# Tuning a minibinder against an ACT domain-containing protein

The surface our binder covers is a patch of β-strands, the end of a helix, and the short loop that leads from that helix into an exposed strand edge. It belongs to an ACT domain-containing protein from a Poribacteria bacterium. All the structures and binding effects we discuss come from computation, and none from experiment.

Here is the target: MAHQISVFAENRPGRLRKVTGLLAEAGVNLRALTITGVEKYGVIKLLVDKPDLAYEALIAAGVPAKKQEVIAILIEDEPGSLYKALSALAERGVNIENAYGFLTHESDKAVFVFEVEDPKQTVELLREMGFKPLSDAEIAAL

And here is the starting binder, 76 residues long: QRVANADVFKAKKDNKYTLAVLLEVDGEYEPVIVEIESDDDDEDDDDIFDRLLDIALEILRAYLARKGDYVIRISR

The binder's first strand runs along the target, with backbone hydrogen bonds from Lys10 to target Ala65 and from Lys12 to target Ile59. Binder Phe9 lies against target Ser6, Val7, Phe8, Val43, Pro64, Ala65 and Lys66, while Ala20, Leu22, Pro31 and Ile33 gather around the target's Phe8. Salt bridges join binder Asp7 to target Lys66 and binder Arg73 to target Glu117.

We compare each variant with the baseline, meaning the best design so far. Mutations are always in the binder.

## Ala20Met and Arg73Met

With methionine at both positions, computed binding goes down. Ala20, on the second strand, rests against target Phe8, and Arg73, on the fourth, pairs with target Glu117. After the change, the model cannot place the binder reliably, so we have no new contacts to read. Crowding or the loss of a charge could be responsible, but we cannot separate them. We keep the starting design.

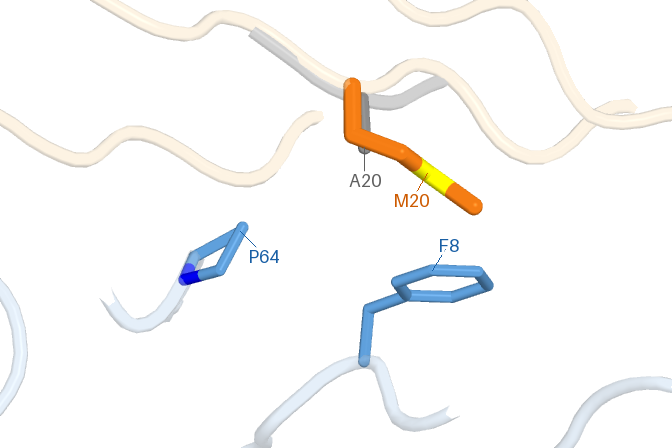
Ala20Met near target Phe8 and Pro64, with the old side chain in gray, the new one in orange and target residues in blue. In every panel, a dashed line is a polar contact in that particular model; only those that persist from model to model count as bonds in the text.

## Ser75Gln

Ser75Gln leaves computed binding about where it was. On the fourth strand, serine only grazes target Lys66. The longer glutamine brushes target Glu97 as well, but makes no firm contact with either. The baseline stands.

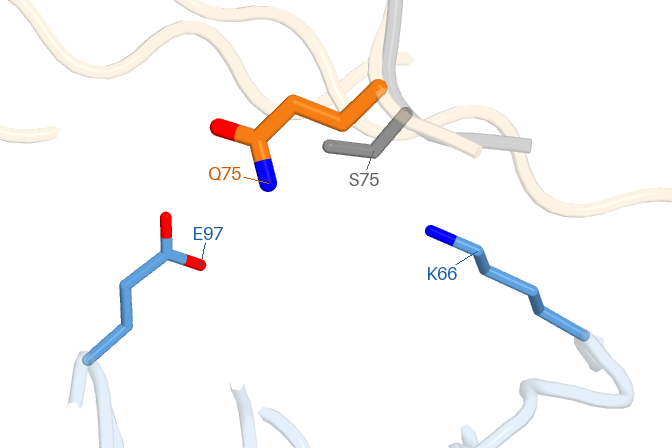
Ser75Gln with target Lys66 and Glu97.

## Lys13Glu and Ser75Glu

These glutamates make the binder neither more nor less likely to bind, by the model. Position 13, on the first strand, leans on target Ala61 with either charge. Glu75 trades serine's light touch on target Lys66 for a place near target Glu97, where we might expect repulsion, yet the pair shows no net cost. Neither mutation is kept.

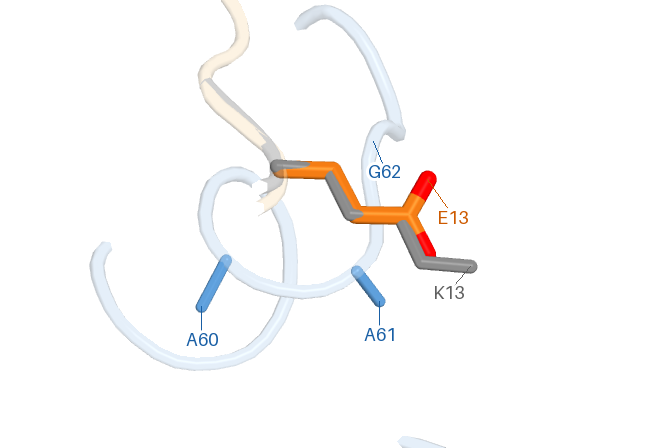
Lys13Glu beside target Ala60, Ala61 and Gly62.

## Lys10Glu

Reversing the charge at position 10 has no real effect on computed binding. This first-strand residue bonds to target Ala65 through its backbone, which glutamate does just as well. A hydrogen bond also appears between binder Ser75 and target Lys66, without evident benefit. Lysine stays for now.

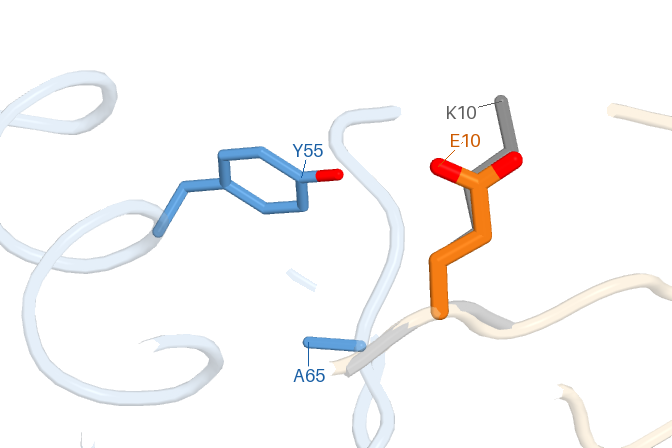
Lys10Glu with target Tyr55 and Ala65.

## Phe9Leu

The Phe9Leu variant is less likely to bind, by the model. Phenylalanine reaches from the first strand across target residues 6 to 8, Val43 and residues 64 to 66. With leucine, no dependable arrangement of the complex emerges. Leucine is hydrophobic too, so the likely loss is the size and flat shape of the ring. We retain Phe9.

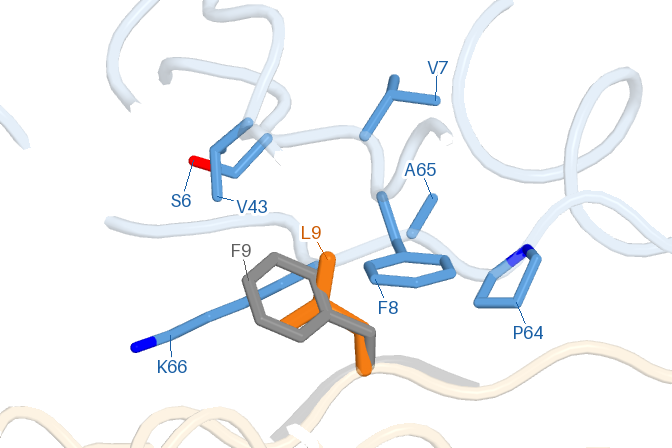
Phe9Leu among target Ser6, Val7, Phe8, Val43, Pro64, Ala65 and Lys66.

## Tyr29Phe

Computed binding holds steady with Tyr29Phe. Either ring, on the third strand, sits against target Val38, suggesting that this nonpolar contact has no need of the hydroxyl. Binder Ser75 again picks up a hydrogen bond to target Lys66. The baseline does not change.

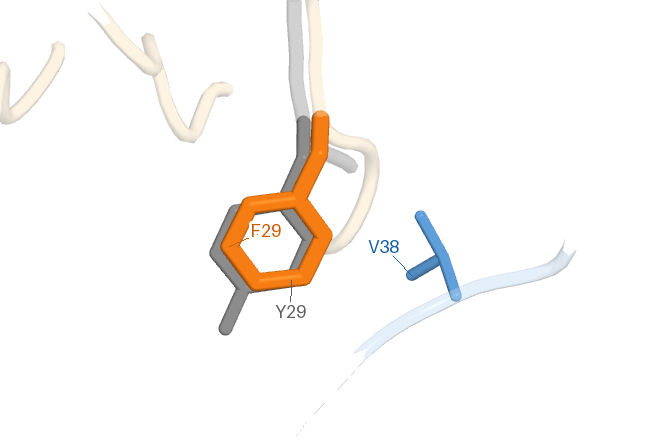
Tyr29Phe next to target Val38.

## Phe9Tyr

Tyrosine at position 9 is about as likely to bind as phenylalanine, by the model. It covers the same target residues, including Val43 and Lys66, and the bond from binder Ser75 to target Lys66 shows up here too. Set beside leucine, this suggests that the site wants an aromatic ring and has room for a hydroxyl. With nothing gained, we stay with phenylalanine.

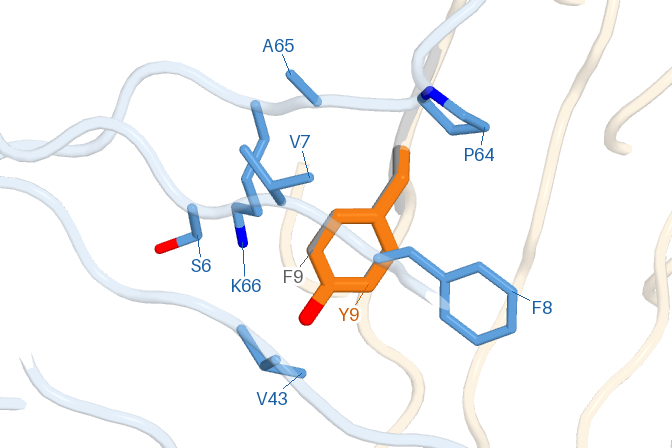
Phe9Tyr among target Ser6, Val7, Phe8, Val43, Pro64, Ala65 and Lys66.

## Lys10Ile and Asp44Ser

Computed binding goes up when these mutations come together. Ile10 preserves the backbone bond to target Ala65, and loop position 44 has no lasting target contact before or after. Elsewhere, binder Arg73 adds a salt bridge to target Glu97, and Ser75 hydrogen-bonds to target Lys66.

Isoleucine branches at its β-carbon and favors strands, so it may steady the pairing. Serine removes a charge from a very acidic stretch of the binder, which might also help. We cannot assign the credit, and both enter the new baseline.

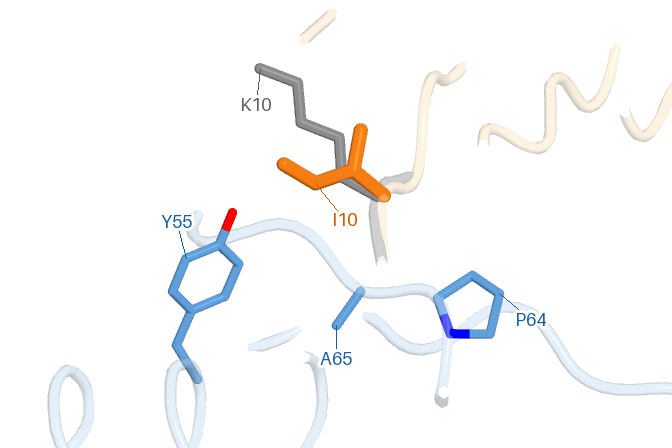
Lys10Ile with target Tyr55, Pro64 and Ala65.

## Ser75Asn

Ser75Asn makes little difference to computed binding. In this baseline, serine holds target Lys66 through both a backbone hydrogen bond and a further hydrogen bond. Asparagine keeps only the backbone one, so the other seems dispensable. Serine remains.

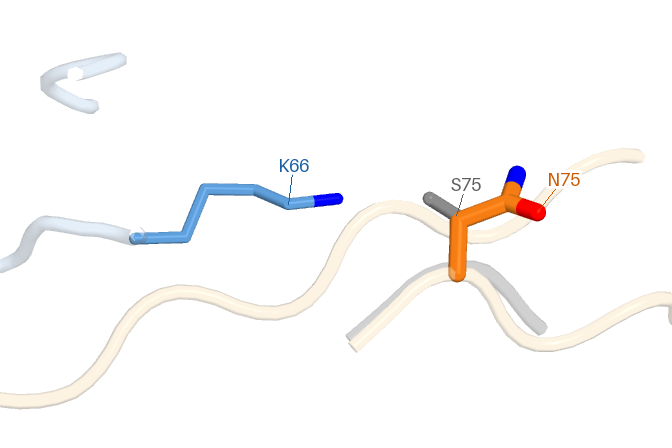
Ser75Asn beside target Lys66.

## Ile10Val and Arg73Met

By the model, this pair is about as likely to bind as the baseline. Valine, also β-branched, maintains the backbone bond to target Ala65. Met73 gives up the salt bridges to target Glu97 and Glu117 and finds no stable contact in their place. Those bridges appear not to be essential here, although one mutation could be masking the other. We adopt neither.

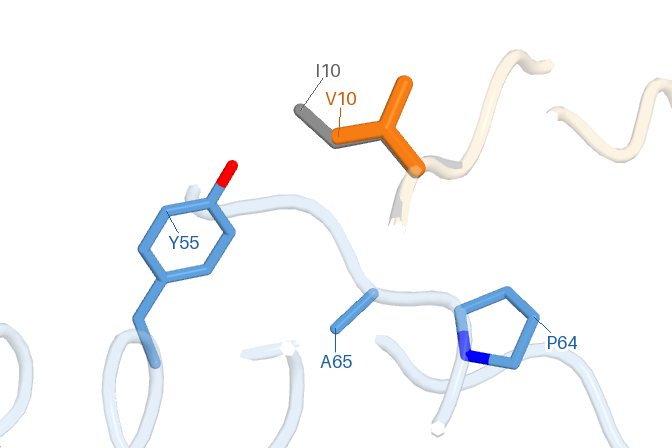
Ile10Val with target Tyr55, Pro64 and Ala65.

## Ala20Trp

Putting tryptophan at position 20 leaves computed binding essentially level. The large ring keeps alanine's contact with target Phe8 and extends to Pro64, while binder Ile10 comes against target Tyr55. In exchange, binder Ile33 leaves target Phe8, and Ser75 loses its hydrogen bonds to target Lys66. The gains and losses may simply cancel, and we keep alanine.

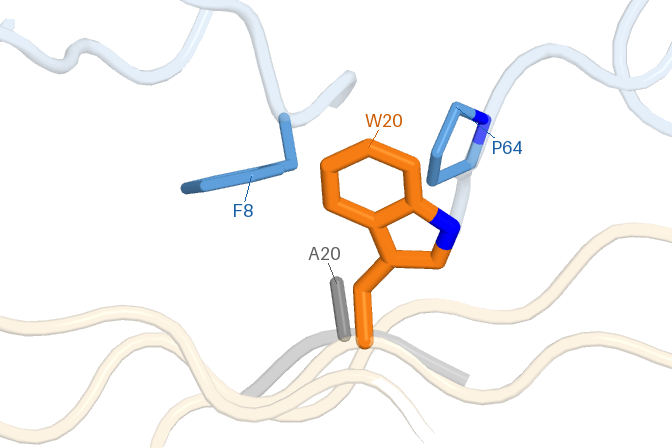
Ala20Trp with target Phe8 and Pro64.

## Lys13Leu

With Lys13Leu, computed binding goes down. Both side chains lie against target Ala61 at the end of the helix, so the contacts offer no explanation. Since glutamate was tolerated in an earlier pair, this position may be partly exposed and better suited to a polar residue. Lys13 stays.

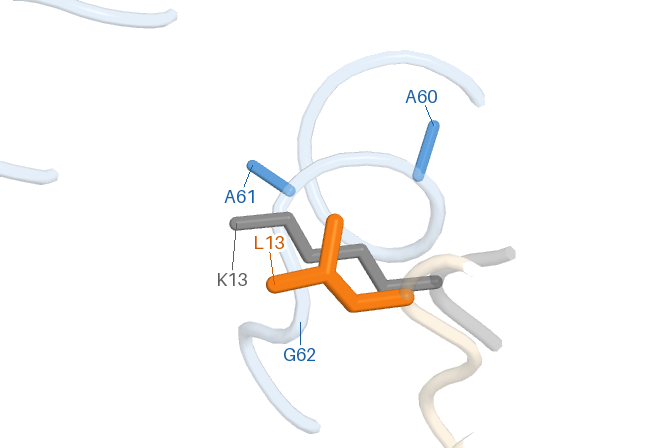
Lys13Leu beside target Ala60, Ala61 and Gly62.

## Arg73Lys

Arg73Lys makes the binder more likely to bind, by the model. Arginine forms salt bridges with target Glu97 and Glu117, whereas lysine pairs only with Glu117 and also lies snugly against it. Given that methionine was tolerated alongside Ile10Val, the benefit may come from this closer fit more than from charge alone. Lys73 joins the baseline.

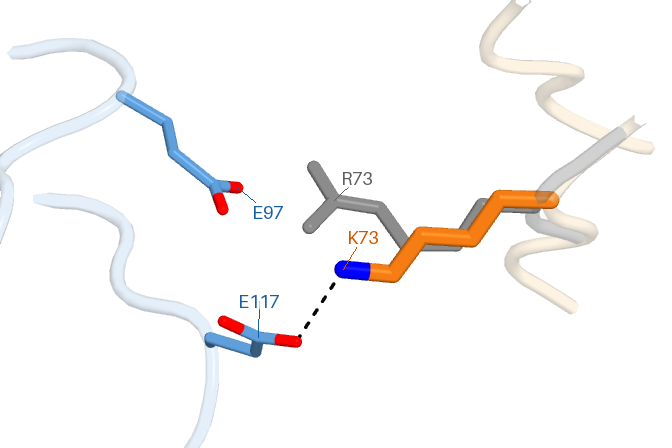
Arg73Lys with target Glu97 and Glu117.

## Ile10Arg

Arginine at position 10 sends computed binding down. The backbone bond to target Ala65 survives, so that contact does not account for the drop. Lysine and glutamate behaved alike here, and valine, in a pair, matched isoleucine. A reasonable inference is that this strand prefers a β-branched hydrophobic residue to a long charged one. We hold on to Ile10.

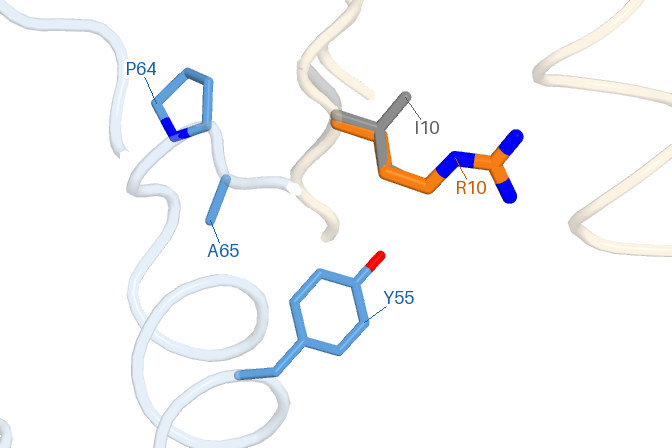
Ile10Arg with target Tyr55, Pro64 and Ala65.

## Ile55Glu

Computed binding rises sharply with Ile55Glu. This position is in the binder's helix, and neither residue makes a persistent contact with the target, so the interface does not explain the result. Glutamate is comfortable in helices and in water, and it may favor a binder structure that presents the strands well, but that is conjecture. This variant becomes the baseline.

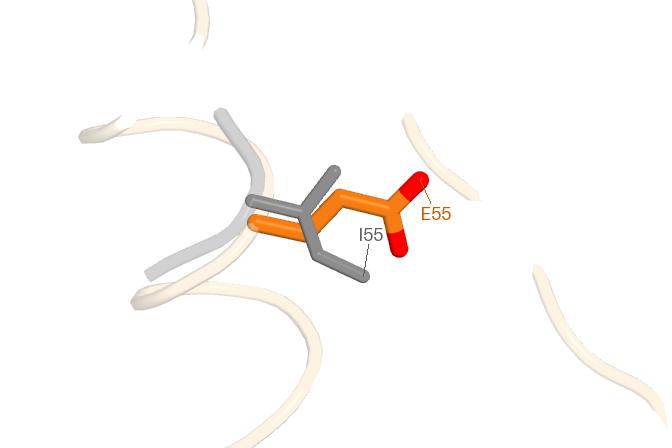
Ile55Glu, with no target residue close enough to be drawn.

## Phe9Leu

On the current baseline, Phe9Leu is far less likely to bind, by the model. This time we can inspect the complex. Leucine still touches target Ser6, Val7, Phe8, Pro64 and Ala65, but it no longer reaches Val43 or Lys66. That supports the idea that it takes an aromatic ring to span the site, and Phe9 is retained.

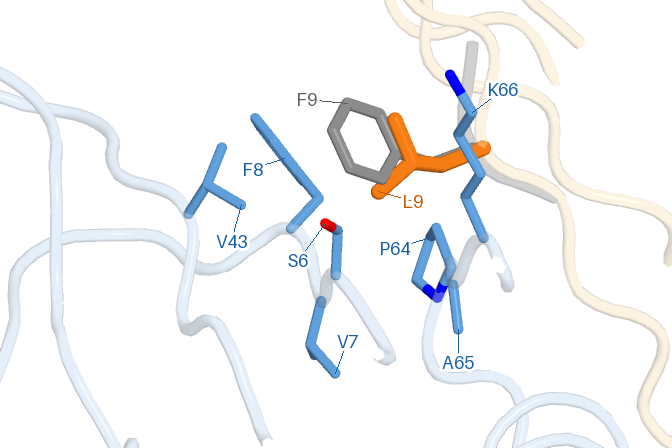
Phe9Leu among target Ser6, Val7, Phe8, Val43, Pro64, Ala65 and Lys66.

## Ile33Val and Ser75Asn

Together, these mutations leave computed binding much the same. On the third strand, the shorter Val33 still meets target Phe8. As before, Asn75 keeps the backbone hydrogen bond to target Lys66 and drops the other. Both changes seem tolerable, but neither is carried forward.

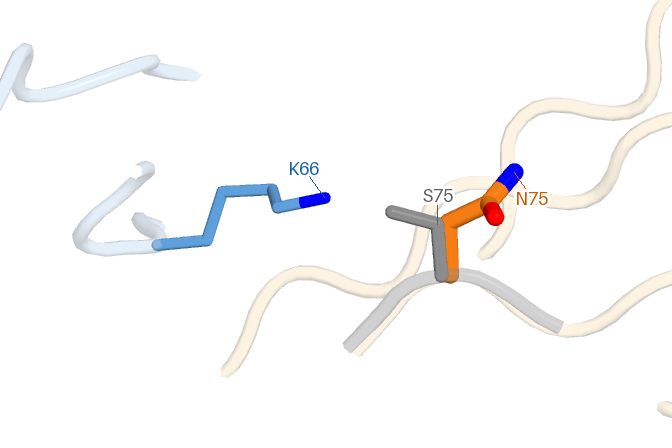
Ser75Asn beside target Lys66.

## Gln1Ser

We see no appreciable shift in computed binding with Gln1Ser. The binder's first residue lies in a loop and has no settled contact with the target in either form, which fits the outcome. Glutamine stays.

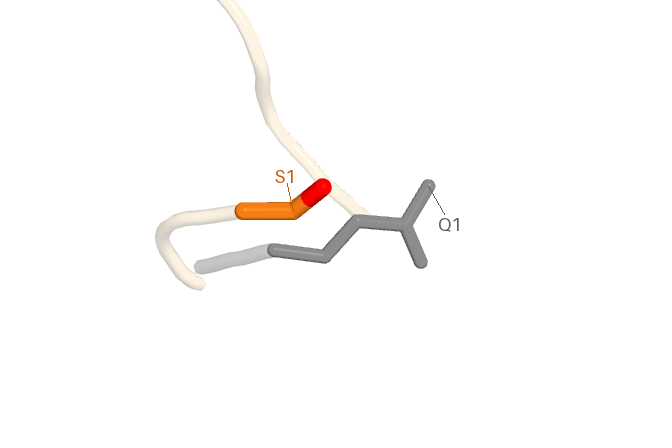
Gln1Ser, with no target residue near enough to be shown.

## The resulting design

The best design carries Lys10Ile, Asp44Ser, Ile55Glu and Arg73Lys. By the model, it is far more likely to bind than the starting design, and its interface is predicted with confidence.

Its sequence is: QRVANADVFIAKKDNKYTLAVLLEVDGEYEPVIVEIESDDDDESDDDIFDRLLDEALEILRAYLARKGDYVIKISR

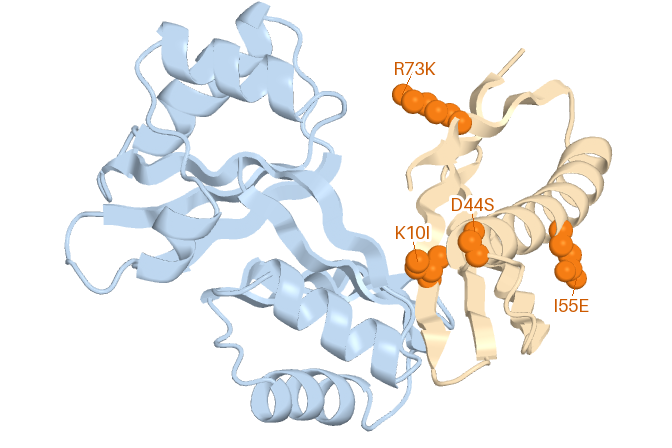
The whole final complex, with the target in pale blue, the binder in pale orange and the side chains that differ from the start as orange spheres.

## What this target wants from a binder

The predictions favor a binder strand laid along the target's edge, with backbone bonds from positions 10 and 12 to target Ala65 and Ile59. Position 9 needs an aromatic ring, phenylalanine or tyrosine, that reaches target Val43 and Lys66. Position 10 appears to suit isoleucine or valine, and position 13 a polar side chain.

Around that strand, the favored design sets nonpolar residues at 20, 22, 31 and 33 against target Phe8, and a ring at 29 against target Val38. Extra bulk at 20 brings no net gain. Lysine is preferred to arginine at 73, facing target Glu117, while position 75 is permissive. Asp7 pairs with target Lys66, though no variant tests its importance.

The predictions argue against leucine at 9 or 13 and arginine at 10. They also reward looking beyond the interface, since glutamate at binder position 55 brings the largest computed gain without any steady contact with the target.